# Designing a minibinder for a CdiI immunity protein domain

Our target is a CdiI immunity protein domain-containing protein from Mycobacteriaceae.

Target sequence: MNDGSISPELYTFFAAYFHQDWDLEAEDWEGVVDNYVDADPVSAPLRELASEIDNLRAARSEEDLRTFLLKTVGVSYLPDPLTFKQWLDQIAAHLRDRASEIEHSNEA

Starting binder: MKKKYSELTLEELEEALDFYIKNPSEKYSGRFDYVAELIIKKLKKEGKSGEDIKKLYDLVDEYAKEMSKPEKNSEKIKSLKEKFKKLIKKIR

Computed backbone of the complex, before any changes:
Amino acid sequence: MNDGSISPELYTFFAAYFHQDWDLEAEDWEGVVDNYVDADPVSAPLRELASEIDNLRAARSEEDLRTFLLKTVGVSYLPDPLTFKQWLDQIAAHLRDRASEIEHSNEA
Amino acid sequence: MKKKYSELTLEELEEALDFYIKNPSEKYSGRFDYVAELIIKKLKKEGKSGEDIKKLYDLVDEYAKEMSKPEKNSEKIKSLKEKFKKLIKKIR
Repeated sequence: MNDGSISPELYTFFAAYFHQDWDLEAEDWEGVVDNYVDADPVSAPLRELASEIDNLRAARSEEDLRTFLLKTVGVSYLPDPLTFKQWLDQIAAHLRDRASEIEHSNEA
Repeated sequence: MKKKYSELTLEELEEALDFYIKNPSEKYSGRFDYVAELIIKKLKKEGKSGEDIKKLYDLVDEYAKEMSKPEKNSEKIKSLKEKFKKLIKKIR
């Protein structure tokens, strides 16, 4: 199931933030995600992005996901030893953790 | 050692943008998007209007949508990049 379309937000998250020079900006993928969050720290968009990532993970086999992210989107990060499915699961969890932090910070 | 993109000045980011427009290649697609996002962030911090910021994000969104397709329309991509550059100049 490859309709060749993802949301612009999902494209920008992966293609822009995990671009070829990503390691100039961060030490690891958690740092890249933190850079994304810190650029516009609003919880609702982060939770929406996490849901889109879960949908992307669920819709594709590991092989199709790898090819899609590396070749179609142009992600320059390799998550070894994690599979791409495992990596996406961890990204979504991290995004939700950051969204919760933002929500609680705004209540203080 | 190379400088972080996030540490570049607005002028330096605009020079990078000009480079990507003059040298169209898929290898720069993510970097164009990233630089565009950084420019928008800086303009937002300078207090530019929410309407102008939304227009810039709309152009990046159109670019991202086109770049996510298996068959990309190179004329549309070029037009979007040029529109983004022109809008930045008007806003500044």

Every structure and binding outcome here is a computed prediction, not a measurement.

## The binder's helices and N-terminal loop

We begin in the binder's third helix with Ala64 to Leu, which is predicted to impair binding. Either side chain rests on the target's Pro8 and Tyr11, but in the mutant, contacts shift elsewhere, and binder Ser6 loses its hydrogen bond to target Glu25. The larger leucine may nudge the binder out of position.

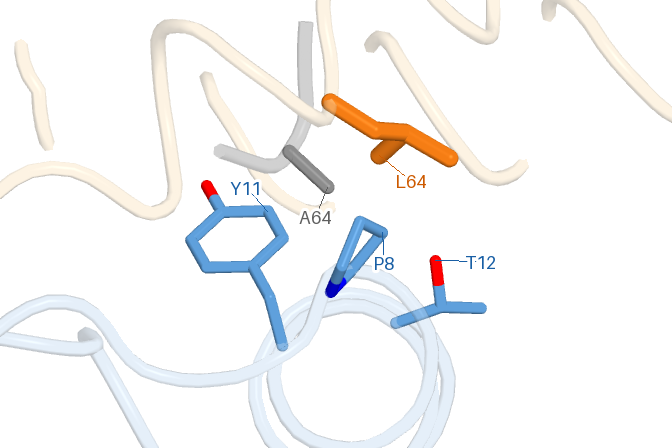
Ala64 to Leu, with the old side chain in gray, the new one in orange, and target Pro8, Tyr11 and Thr12 in blue. These views use one predicted model apiece and draw its polar contacts as dashes; the text follows the consensus of the predictions, so the two can differ.

With Arg31 to Tyr, in the second helix, predicted affinity decreases sharply. The arginine lies against the target's His19, hydrogen-bonds to Gln20 and forms a salt bridge with Asp21. The mutant cannot be placed reliably on the target, so we can only infer that a bulky ring suits this polar loop poorly.

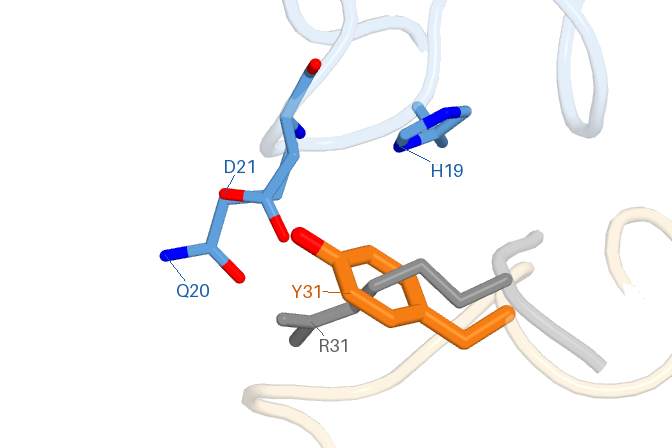
Arg31 to Tyr, overlaid on the earlier pose beside target His19, Gln20 and Asp21.

Lys2 to Tyr, in the N-terminal loop, is predicted to impair binding severely. The lysine leans on target Leu24, and the mutant has no dependable bound arrangement. That modest contact does not explain so large an effect.

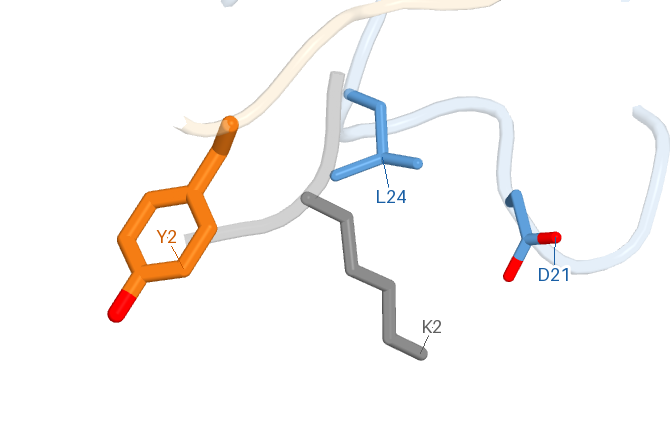
Lys2 to Tyr, overlaid on the earlier pose near target Asp21 and Leu24.

Back in the third helix, Ser68 to Asp leaves predicted affinity about the same. Serine touches target Ile6, while aspartate hydrogen-bonds to that residue's backbone, apparently an even trade. The starting design remains the current lead.

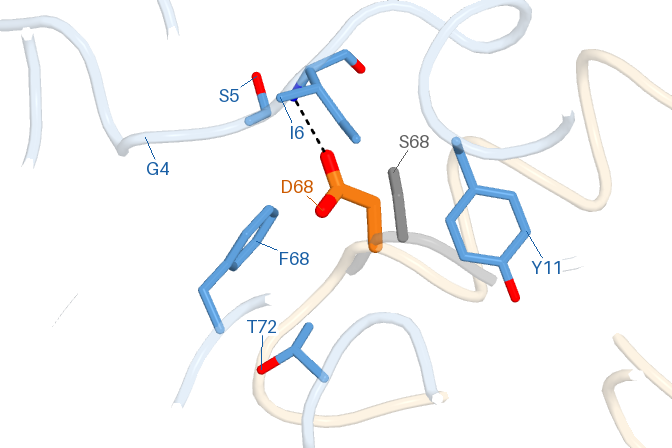
Ser68 to Asp, with target residues including Ile6 and Tyr11.

Now we pair Tyr34 to Phe, in the second helix, with Lys65 to Glu, in the third, and predicted affinity decreases. Phenylalanine keeps the ring's contacts with target Ala16, Tyr17, His19 and Glu25, but lacks the hydroxyl that bonds to Glu25. Glu65 gives up a faint contact with target Pro8 and adds negative charge near an acidic target. Either substitution could be responsible.

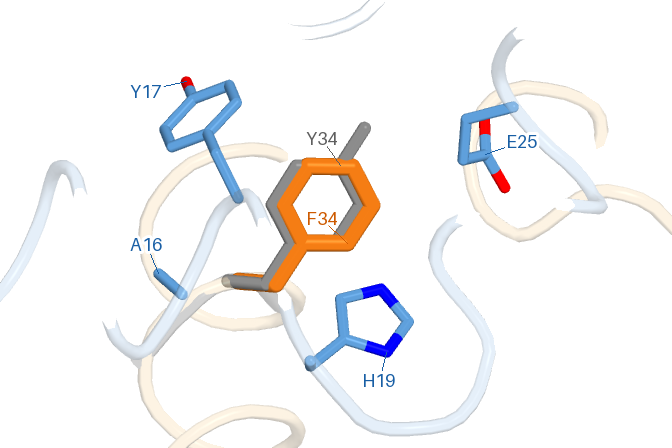
Tyr34 to Phe among target Ala16, Tyr17, His19 and Glu25.

## Along the target's first helix and the loop after it

Asp61 to Asn, in the binder's third helix, is predicted to improve binding. Both residues sit against target Pro8, but aspartate also holds a negative charge close to target Glu9. The neutral amide has nearly the same shape and probably relieves that repulsion. This mutant becomes the current lead.

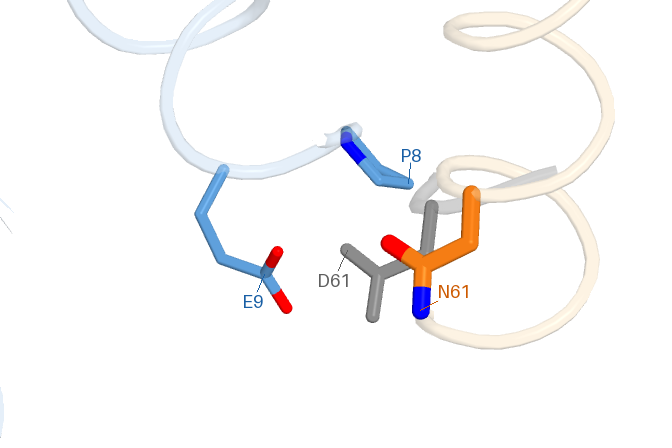
Asp61 to Asn beside target Pro8 and Glu9.

Combine Tyr5 to Pro with Arg31 to Gln, and predicted affinity decreases steeply. In the current lead, Tyr5 reaches from the N-terminal loop to target His19, hydrogen-bonds to target Asp21, and uses its backbone to bond with target Glu25. The mutant yields no trustworthy complex. Proline has no backbone hydrogen to donate and glutamine cannot form Arg31's salt bridge, but we cannot separate their effects.

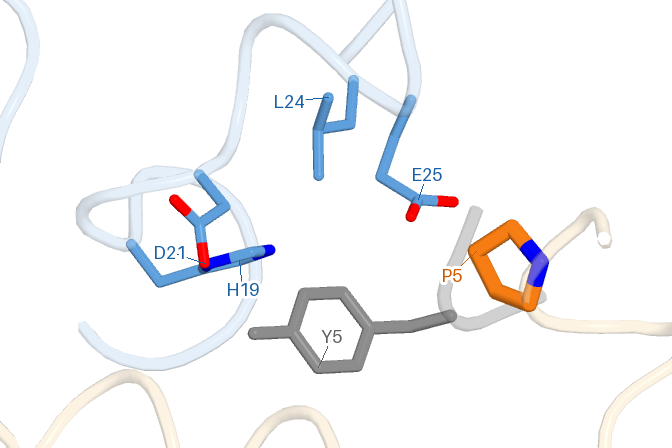
Tyr5 to Pro, overlaid on the earlier pose near target His19, Asp21, Leu24 and Glu25.

Together, Arg31 to Lys and Pro70 to Leu are predicted to impair binding. Lysine preserves the salt bridge to target Asp21 but loses the hydrogen bond to Gln20. In a binder loop, Leu70 settles against target Thr72, which proline only grazes. The cost could come from either site, so keeping the charge pair is no guarantee.

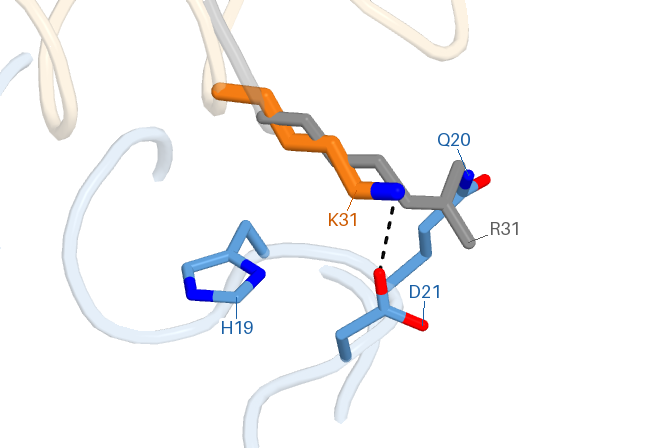
Arg31 to Lys with target His19, Gln20 and Asp21.

With Asp33 to Leu, in the second helix, predicted affinity increases. Aspartate hydrogen-bonds to the target's Tyr11 and lies against its Ala15 and Ala16, while leucine covers Tyr11, Thr12 and Ala16. Binder Glu37 and Asn61 also gain hydrogen bonds to target Tyr17 and Glu9, respectively. Taking a charge off this largely nonpolar patch plausibly helps, and we carry Leu33 forward.

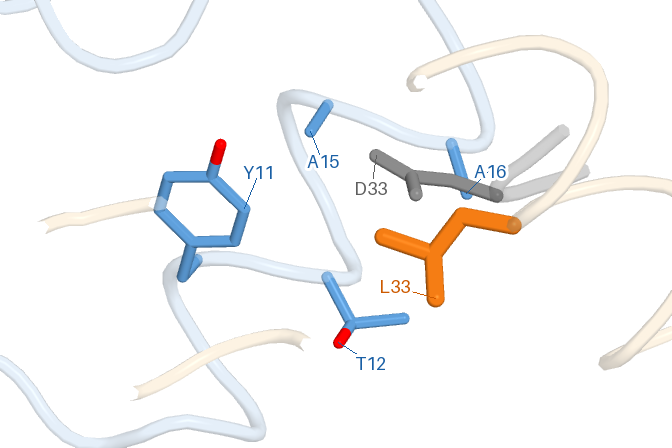
Asp33 to Leu against target Tyr11, Thr12, Ala15 and Ala16.

In the third helix, Lys65 to Arg plus Ser68 to Leu is predicted to improve binding. Arginine meets target Pro8 just as lysine does. Leucine keeps serine's contact with target Tyr11 and also reaches Ile6, while binder Lys4 picks up target Glu25. Added hydrophobic contact is a reasonable explanation, though neither substitution is tested alone. Both join the current lead.

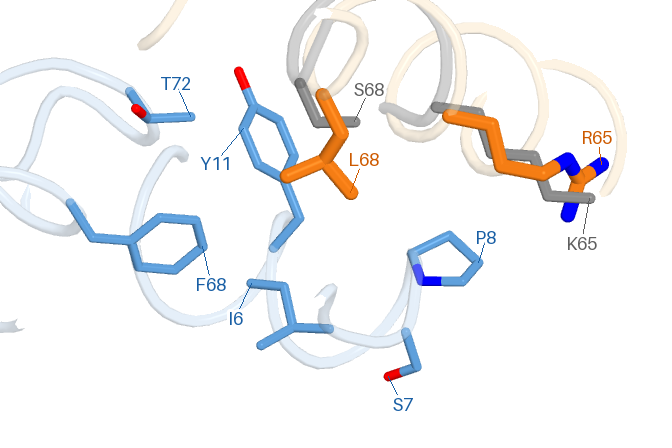
Ser68 to Leu and Lys65 to Arg, with target residues including Ile6, Pro8 and Tyr11.

We return to the second helix for Arg31 to Asn, and predicted affinity holds about level. Asparagine stays against the target's His19 and replaces the salt bridge to Asp21 with a hydrogen bond. It does not reach target Gln20, and binder Tyr5 lets go of Asp21. In this background, at least, a compact polar residue seems sufficient.

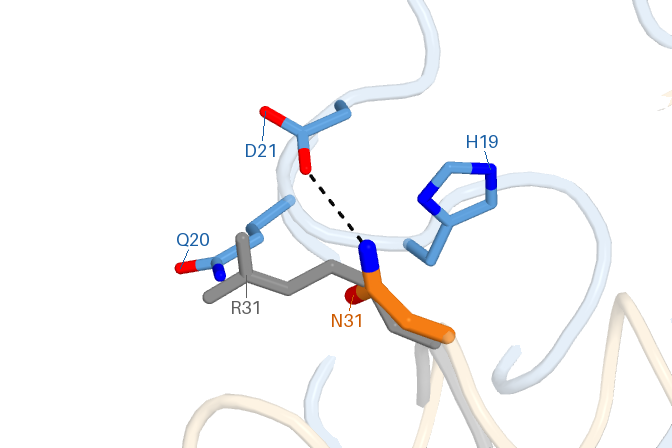
Arg31 to Asn beside target His19, Gln20 and Asp21.

Leu33 to Ala makes little difference to predicted binding. Alanine retains target Ala16 but no longer reaches Tyr11 or Thr12. This suggests that the earlier gain owes more to removing aspartate than to adding leucine's bulk. The current lead keeps both Arg31 and Leu33.

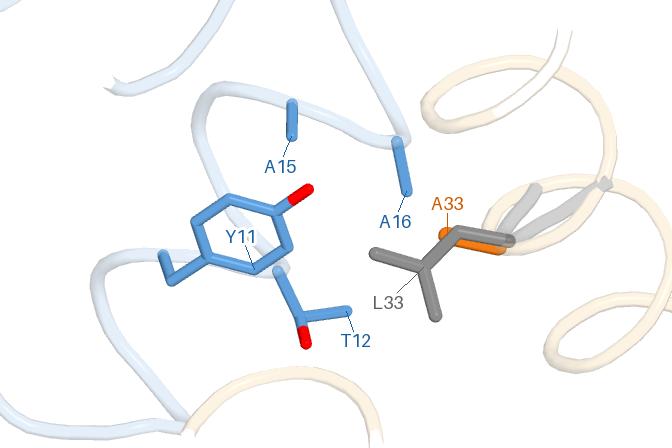
Leu33 to Ala with target Tyr11, Thr12, Ala15 and Ala16.

## The periphery of the interface

Reversing a charge in the third helix with Glu51 to Lys leaves predicted affinity essentially unchanged. Neither side chain makes lasting contact with the target, so the charge is probably too distant to matter.

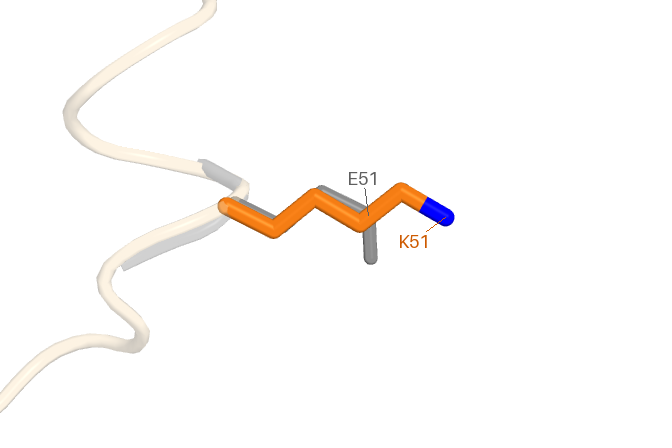
Glu51 to Lys, with no target residue near enough to draw.

Ser49 to Asp, in a binder loop, is predicted neither to improve nor to impair binding appreciably. This position has no consistent target partner before or after.

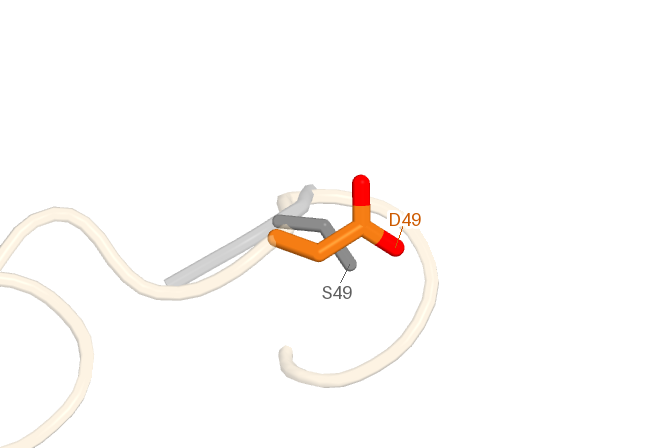
Ser49 to Asp, with no target residue in range.

For Tyr57 to Lys, in the third helix, predicted affinity is much the same. Neither residue engages the target steadily, and the loss of binder Lys4's contact with target Glu25 has no evident cost. None of these peripheral substitutions is kept.

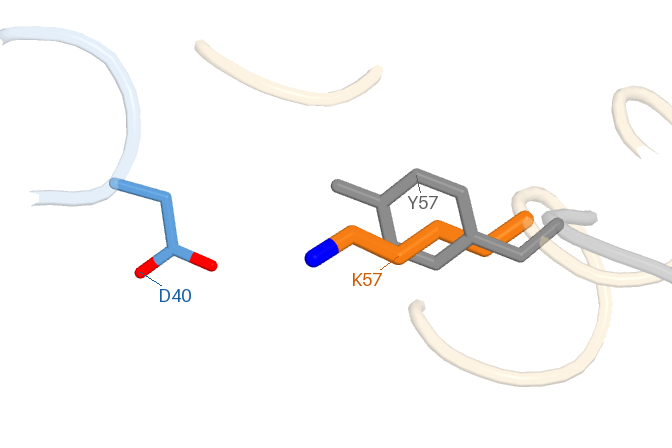
Tyr57 to Lys, shown with target Asp40.

## Polar contacts around target Asp21, Asp40 and Tyr17

Tyr5 to Arg with Arg65 to Val has little net effect on predicted binding. Arg5 gives up the ring's packing but forms a salt bridge with target Asp21 and keeps the backbone hydrogen bond to target Glu25. Val65 still touches target Pro8, and binder Lys27 gains a backbone hydrogen bond to target Gln20. Gains and losses may cancel, and the current lead stands.

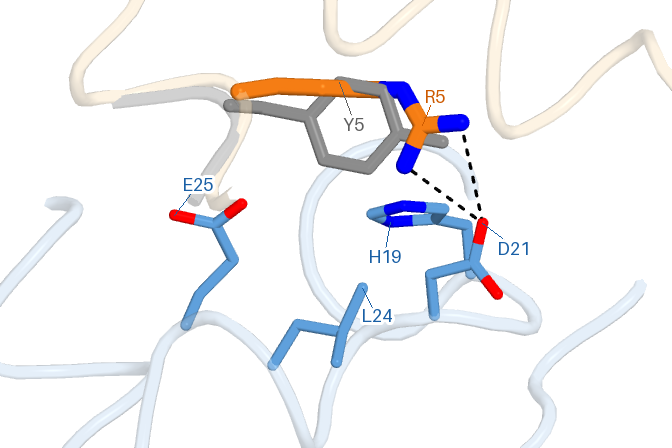
Tyr5 to Arg near target His19, Asp21, Leu24 and Glu25.

With Lys44 to Ile, in the second helix, predicted affinity hardly moves. The salt bridge to target Asp40 disappears, and isoleucine finds no stable partner. Salt bridges exposed to water often contribute little, which may be the case here. We keep the lysine.

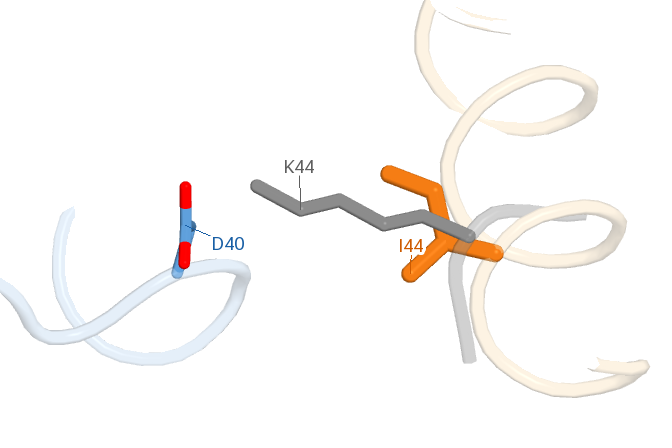
Lys44 to Ile beside target Asp40.

In the same helix, Glu37 to Asp is predicted to bind about as well as the current lead. Glutamate lies along target Thr12 and Tyr17, whereas the shorter aspartate leaves Thr12 and hydrogen-bonds to Tyr17. The exchange looks balanced and is not adopted.

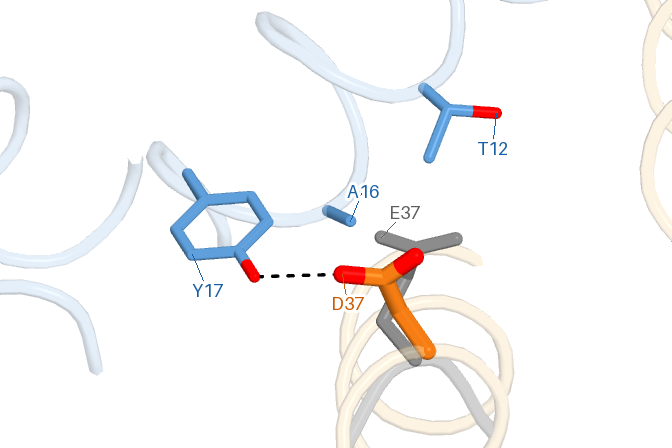
Glu37 to Asp with target Thr12, Ala16 and Tyr17.

## The whole interface

Our best design carries Asp33 to Leu, Asp61 to Asn, Lys65 to Arg and Ser68 to Leu, and its predicted affinity is far higher than at the start.

Final binder: MKKKYSELTLEELEEALDFYIKNPSEKYSGRFLYVAELIIKKLKKEGKSGEDIKKLYDLVNEYAREMLKPEKNSEKIKSLKEKFKKLIKKIR

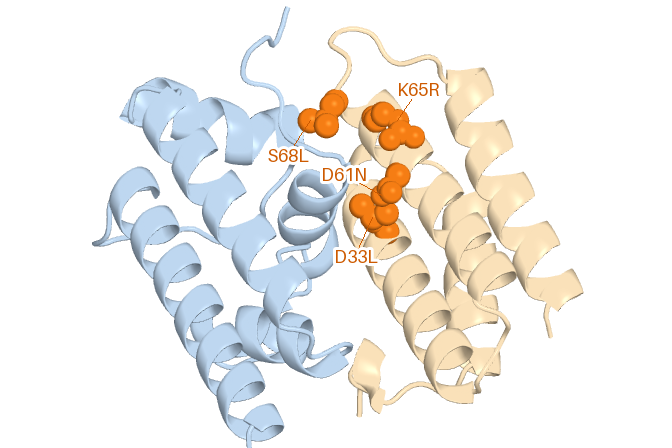
The final complex, with the target in pale blue, the binder in pale orange, and side chains that differ from the start as orange spheres.

So what does this target want? Along its first helix, the predictions favor uncharged binder residues: a nonpolar one at position 33, where leucine and alanine both serve, and a neutral amide at 61, beside target Glu9. They prefer alanine to leucine at 64, and favor Leu68, against target Ile6 and Tyr11, in combination with Arg65.

From target His19 to Glu25, they favor hydrogen-bond donors: arginine or asparagine at binder position 31, tyrosine or arginine at 5, and probably tyrosine at 34, though the evidence at 5 and 34 comes from paired substitutions. Binder positions 37, 44, 49, 51 and 57 tolerate the changes tried.

The predictions argue against aspartate at 33 or 61, tyrosine at 2 or 31 and, less certainly, proline at 5. Although the target is acidic, they do not reward positive charge everywhere, and the clearest gains come from removing negative charge where it directly faces the target.